# Interface edits in a minibinder designed against a PadR family regulator

The target was a PadR family transcriptional regulator from Photobacterium.

Target sequence: MIIKSELQRTILLFLTEKDMTGYEMMKSLMSSRVWSSRHQQIYRELNALKAAGHVHFNLVAQEGKPDKKVYSLSDIGRCAVSMFSKQTDVKEIAYHSESTVMLKAGNPRYFLALKDKLTVDIEALELELPKIEDEIEYAIAYRQLSLMKAEYQYADAALVTIESINYQQQQQLSEVA

Starting binder sequence: MTAEEKTEELFALYKKYFDTGDKEAFKKSLSKFSKEEGFSEENKQYLKDILGVDDDMIAEAEQ

All structures and binding effects described here were computed, and none was measured.

## Binder helices 1 and 3 near target Tyr23 and His39

The first mutant combined F18D in helix 1 with I50M in helix 3 and far outperformed the starting design in silico. Binder Phe18 had only rested against target Tyr23, whereas Asp18 also hydrogen-bonded to it. Like the isoleucine, Met50 touched target Gly22 and Tyr43 and made a backbone hydrogen bond with Tyr23, but its longer, flexible side chain exchanged Met26 for Leu46. Either change could explain the gain, which came despite binder Glu4 losing its hydrogen bonds to the target backbone. This mutant became the parent.

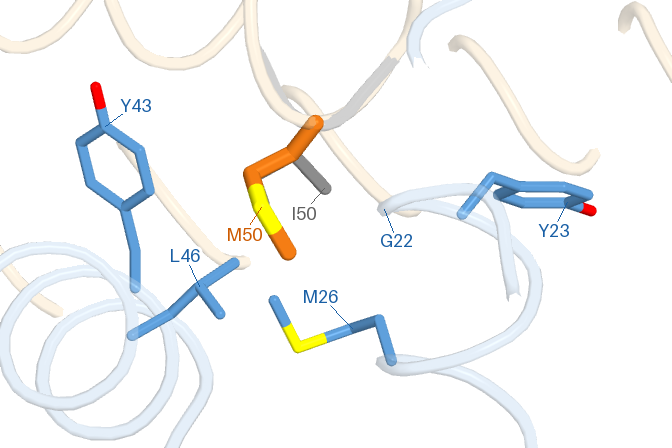
The I50M edit, with the old side chain in gray, the new one in orange, and target Gly22, Tyr23, Met26, Tyr43 and Leu46 in blue. Throughout, dashed lines are the polar contacts of just the one model drawn; the text counts only contacts that most of the models share.

E8H, in helix 1, scored below the parent. Histidine kept the contact with target His39 but could not replace the glutamate's salt bridge to Arg38. Binder Glu4 also lost its bridge to that arginine, although it regained its backbone partners. Leaving Arg38 without an acidic partner probably accounted for the decline.

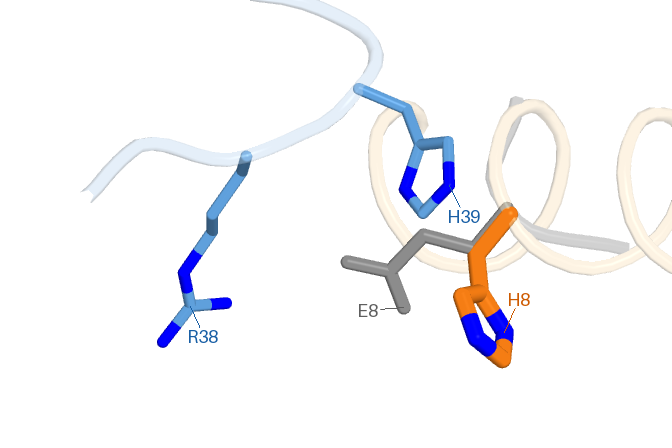
The E8H edit beside target Arg38 and His39.

Together, T7A in helix 1 and G52S in the loop after helix 3 were predicted to stabilize the complex, and both were carried forward. Binder Ala7 touched target His39 and Gln40 as the threonine had, while Ser52 reached target Lys68, giving that position a persistent contact that glycine had lacked. Binder Met50 gained target Met26, and binder Met57 met target Pro66. The salt bridge from binder Glu8 disappeared, suggesting that it was dispensable on its own.

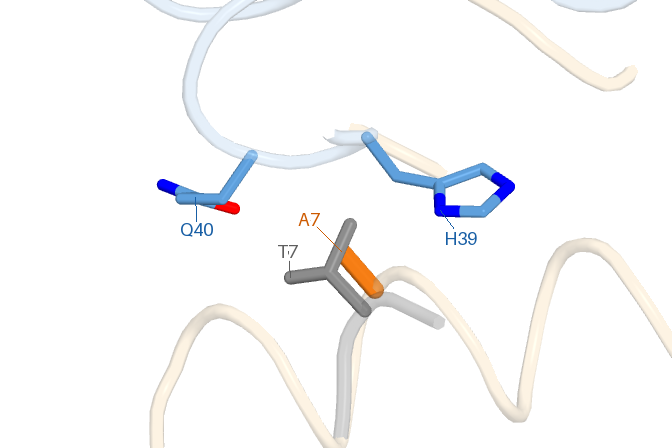
The T7A edit beside target His39 and Gln40.

## Binder helix 3 and the surface around target Tyr43

With K15F and D49E, the modelled interaction became much weaker. In helix 3, binder Asp49 had lain against target Tyr43 and hydrogen-bonded to it, formed a salt bridge with Lys69, and bonded through its backbone to Tyr71. Glutamate kept only the hydrogen bond to Tyr43, so the same charge on a longer side chain seemed a poor fit. The edit at binder position 15 may also have contributed, since it moved that residue's contact from target Tyr23 to Lys27.

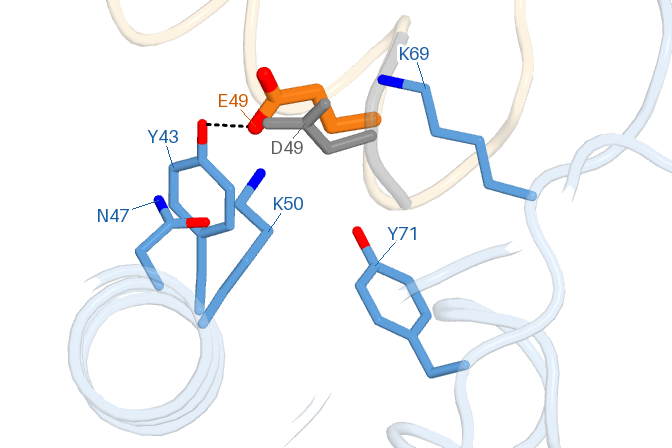
The D49E edit among target Tyr43, Asn47, Lys50, Lys69 and Tyr71.

D49P alone scored far below the parent, and the binder could no longer be placed reliably on the target. Proline removed the carboxylate that had paired with target Lys69, and its ring tends to distort helices. Either effect could have undone the contacts at this site.

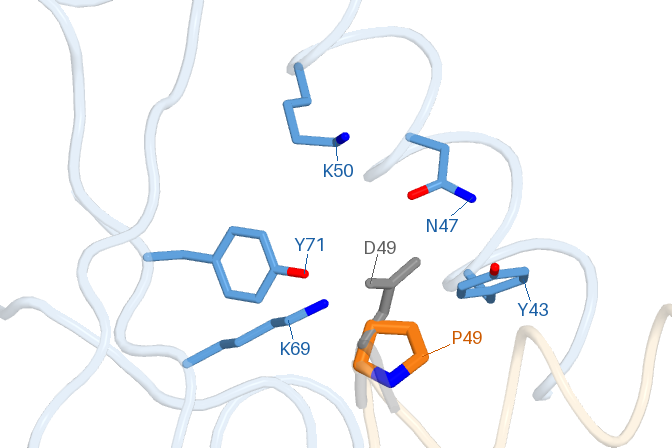
The D49P edit with target Tyr43, Asn47, Lys50, Lys69 and Tyr71.

The mutant carrying A3H and Q45Y underperformed in silico. Near the start of helix 1, binder Ala3 had sat against target Gln40, which the larger histidine only grazed. In helix 3, binder Tyr45 made a backbone hydrogen bond to target Tyr43, where glutamine had made little contact, but its ring found no partner. Binder Met50 also lost target Met26. These small shifts did not clearly explain the result.

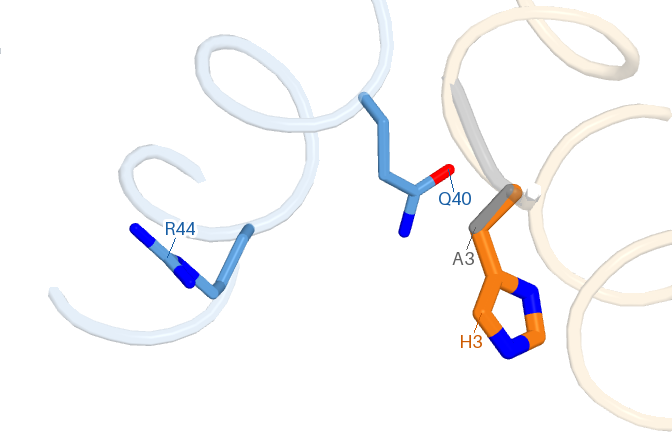
The A3H edit near target Gln40 and Arg44.

M50A was predicted to bind much more weakly than the parent. Binder Ala50 retained the backbone hydrogen bond with target Tyr23 and still touched Met26 and Tyr43, but no longer reached Gly22 or Leu46. Farther away, binder Glu8 replaced Glu4 as the partner of target Arg38. This single edit suggested that position 50 needed a long nonpolar side chain to fill the space toward Leu46.

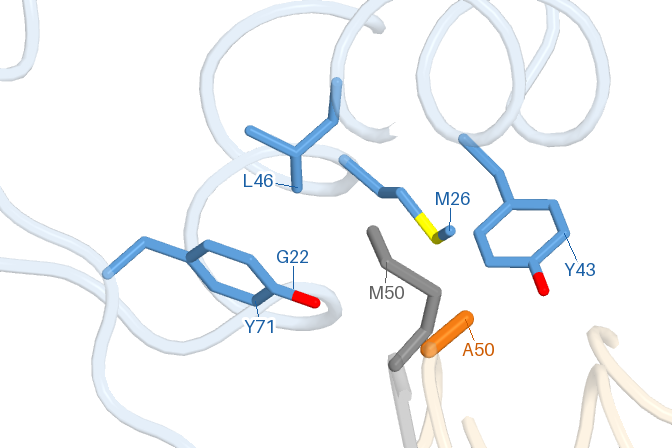
The M50A edit among target Gly22, Met26, Tyr43, Leu46 and Tyr71.

Pairing K48E with D49Y in helix 3 was predicted to destabilize the complex considerably. Binder Glu48 gained a backbone hydrogen bond to target Lys69, which the original lysine had only brushed. Binder Tyr49 kept the backbone bond to target Tyr71 and leaned on Phe57, but gave up the aspartate's contacts with Tyr43 and its salt bridge. Aromatic packing apparently did not compensate, though binder Asp18 also lost its hydrogen bond to target Tyr23.

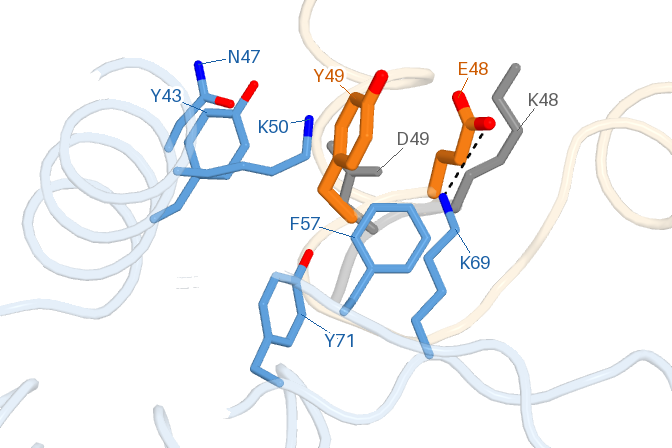
The D49Y and K48E edits near target Tyr43, Asn47, Lys50, Phe57, Lys69 and Tyr71.

## The face of binder helix 1 toward target Met26 and His39

A mutant with F11L and S52T scored well below the parent. The ring of binder Phe11 had spanned target Tyr23, Met26, Lys27 and His39, whereas leucine reached only Tyr23 and His39. Binder Thr52 touched target Lys68 just as serine had. The reduced coverage at position 11 was therefore the likelier cause, although the edits were not separated.

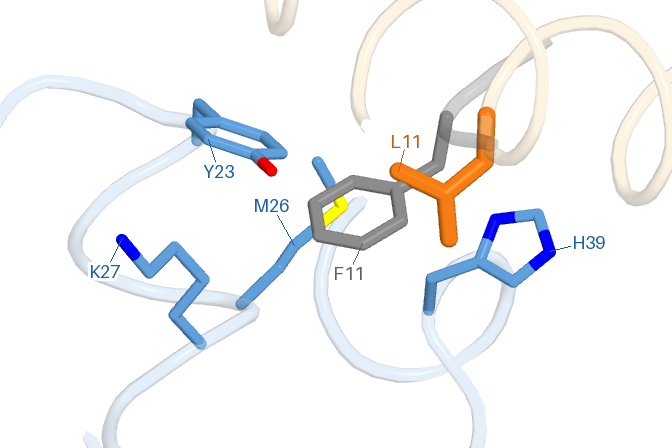
The F11L edit against target Tyr23, Met26, Lys27 and His39.

F11M on its own also weakened the modelled interaction. Binder Met11 covered target Tyr23 and Met26 but missed Lys27 and His39, and polar contacts from binder Glu4, Asp18 and Glu42 were lost. Leucine and methionine had each covered only part of the patch, which pointed to a need for a broad, flat ring as well as nonpolar character.

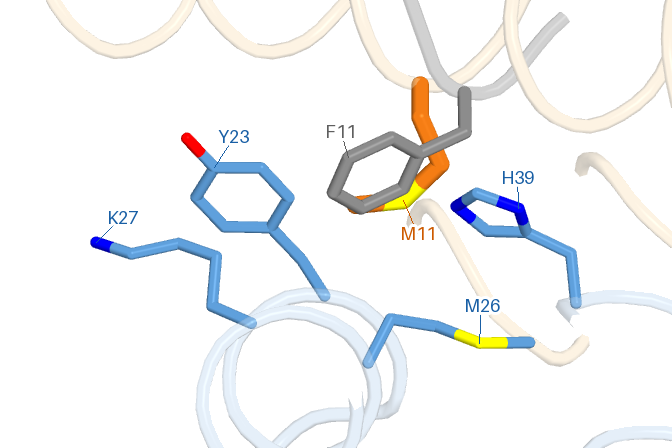
The F11M edit against target Tyr23, Met26, Lys27 and His39.

A7F, one helical turn from binder Phe11, was predicted to bind more tightly and became the new parent. The phenylalanine kept alanine's contacts with target His39 and Gln40 and extended to Tyr43. Its ring probably filled space that alanine had left open, and this appeared to outweigh the packing lost between binder Glu4 and target Gln40, and between binder Met50 and target Met26.

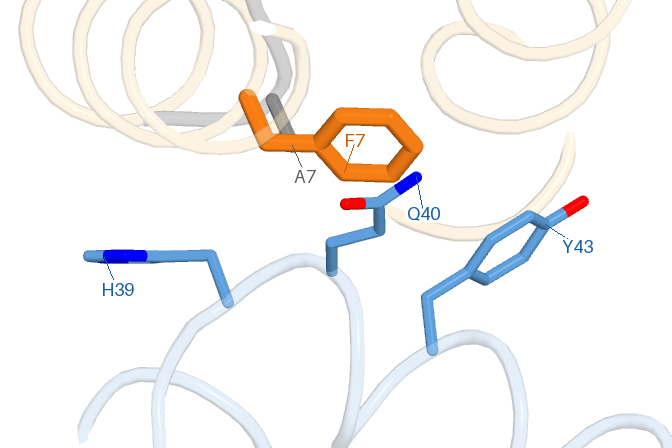
The A7F edit beside target His39, Gln40 and Tyr43.

## Acidic binder positions and their neighbors

D18M with D49F underperformed the new parent in silico. Binder Met18 lay against target Tyr23, as the aspartate did in this parent. Binder Phe49 touched target Phe57 and Lys69 and kept the backbone bond to Tyr71, but lost the salt bridge and the contacts with Tyr43. New hydrogen bonds from binder Lys48 and Ser52 to target Lys69 may have offset some of the loss. The result again fitted a preference for aspartate at position 49.

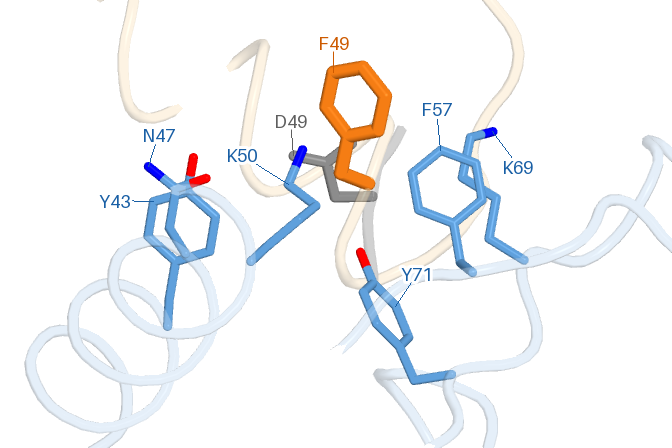
The D49F edit among target Tyr43, Asn47, Lys50, Phe57, Lys69 and Tyr71.

The combination of A3L and E42R was predicted to destabilize the complex. In helix 3, binder Glu42 had hydrogen-bonded to target Gln40 and formed a salt bridge with Arg44. Arginine made neither interaction and only skimmed Gln40, plausibly because Arg44 repelled its positive charge. Binder Leu3 had no lasting contact, although alanine had contributed little there. Binder Phe7 and Phe11 also slipped away from target Tyr43 and Lys27, respectively.

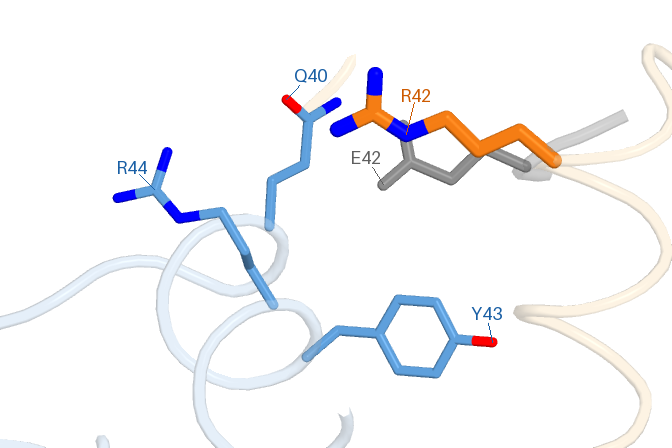
The E42R edit near target Gln40, Tyr43 and Arg44.

E4K and F11E together scored far below the parent and yielded no dependable model of the complex. Binder Glu4 had formed a salt bridge with target Arg38 and hydrogen bonds to His39 and the Gln40 backbone. Lysine reversed that charge, while glutamate at position 11 put a carboxylate where a ring had covered target Tyr23 and Met26. Either edit could have been responsible.

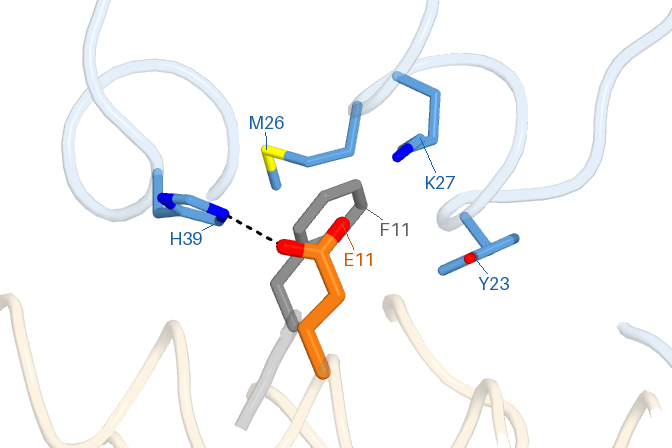
The F11E edit with target Tyr23, Met26, Lys27 and His39.

## The patch around target Met26, Gln40 and Tyr43

The modelled interaction weakened sharply with Q45N and Y46L in helix 3. Binder Asn45 lost the backbone hydrogen bond that glutamine had made to target Tyr43 in the parent. Binder Tyr46 had bridged target Met26 and Tyr43, but leucine reached only Tyr43. Both side chains were shorter, and together they may have loosened the fit of the helix.

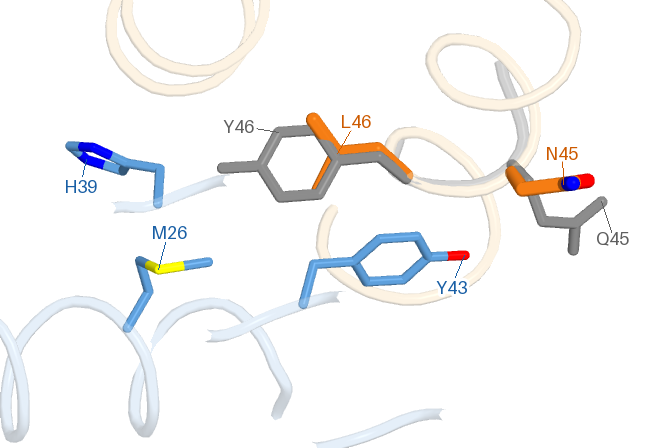
The Y46L and Q45N edits near target Met26, His39 and Tyr43.

The mutant with F7W and K15G was predicted to bind much more weakly. Binder Trp7 kept target His39 but lost Gln40 and Tyr43, and neighboring binder Glu4 lost its hold on His39, suggesting that the larger ring did not fit. Binder Gly15 gave up nearly all of lysine's contact with target Tyr23. Glycine also favors helices poorly, so it may have shared in the loss.

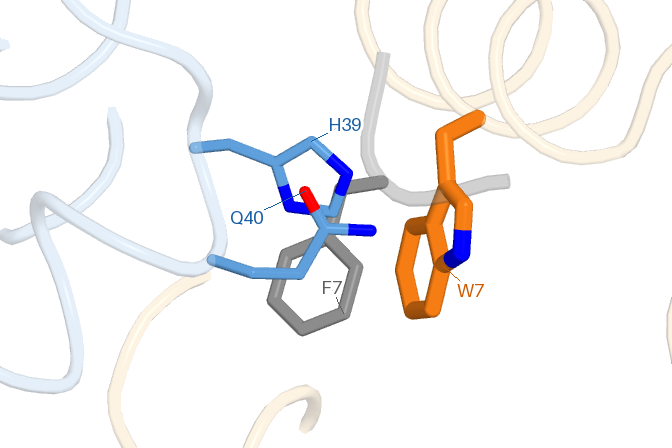
The F7W edit beside target His39 and Gln40, with the old binder laid onto the new pose.

F7L with M50N fell far below the parent in silico, and the binder's position on the target became uncertain. Leucine removed the ring that had reached from target His39 to Tyr43. Asparagine put a short polar amide where methionine had met target Gly22, Tyr43 and Leu46. The outcome agreed with the earlier M50A result, but the contribution of each edit remained unknown.

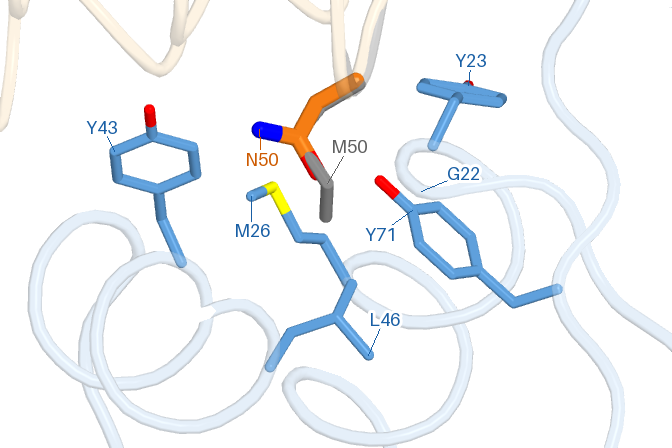
The M50N edit with target Gly22, Tyr23, Met26, Tyr43, Leu46 and Tyr71.

F7H scored below the parent. The smaller, more polar ring of binder His7 touched target Gln40 but not His39 or Tyr43, and binder Glu42 lost its salt bridge to target Arg44. Of the side chains tried at position 7, only phenylalanine had reached Tyr43, probably because both its size and its nonpolar surface suited the site.

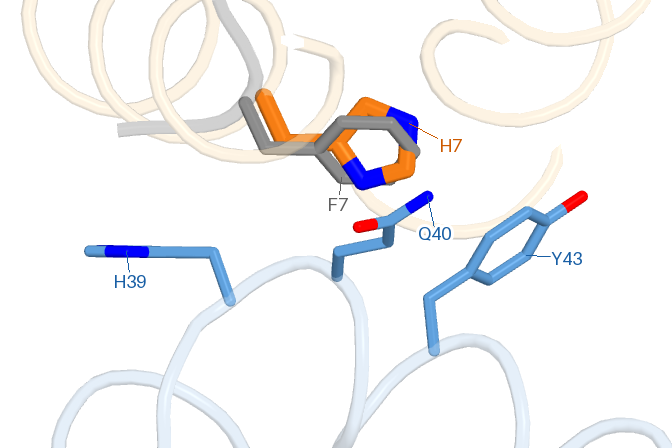
The F7H edit beside target His39, Gln40 and Tyr43.

## What the predictions favor

The best design was the A7F mutant, which differed from the start by T7F, F18D, I50M and G52S. It far outperformed the starting design in silico, and its interface was predicted with confidence.

Final binder sequence: MTAEEKFEELFALYKKYDDTGDKEAFKKSLSKFSKEEGFSEENKQYLKDMLSVDDDMIAEAEQ

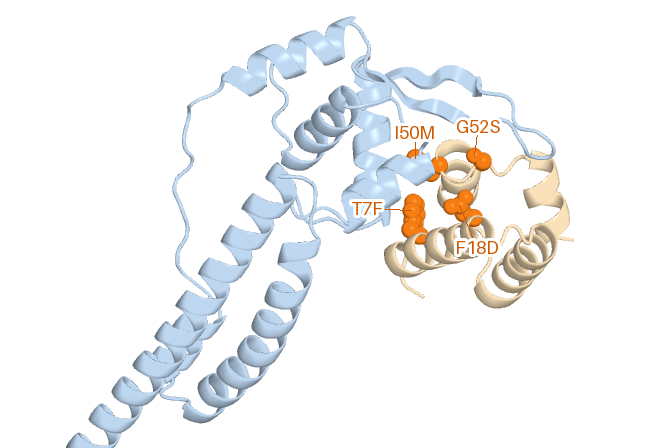
The whole final complex, with the target in pale blue, the binder in pale orange and the side chains that differ from the start as orange spheres.

The predictions favored a nonpolar center on the binder, with Phe7 against target His39, Gln40 and Tyr43, Phe11 across Tyr23, Met26, Lys27 and His39, and Met50 reaching toward Leu46. Single edits supported each of these choices. Binder Tyr46, bridging target Met26 and Tyr43, also appeared useful, though it was changed only in a pair. Binder Asp18 and Ser52 arrived alongside other edits, so their individual value remained unresolved.

Around that center, the models favored acidic binder residues facing the target's basic ones: Glu4, with Glu8 nearby, at Arg38, Glu42 at Arg44, and Asp49 at Lys69. The short aspartate appeared especially well suited, since every mutant that replaced it scored lower, including the one with glutamate.

The predictions argued against proline at binder position 49, alanine at 50, methionine at 11, and histidine at 7 or 8. Evidence from paired edits also discouraged positive charges at binder positions 4 and 42, aromatic rings at 49, tryptophan at 7, and polar side chains at 11 or 50.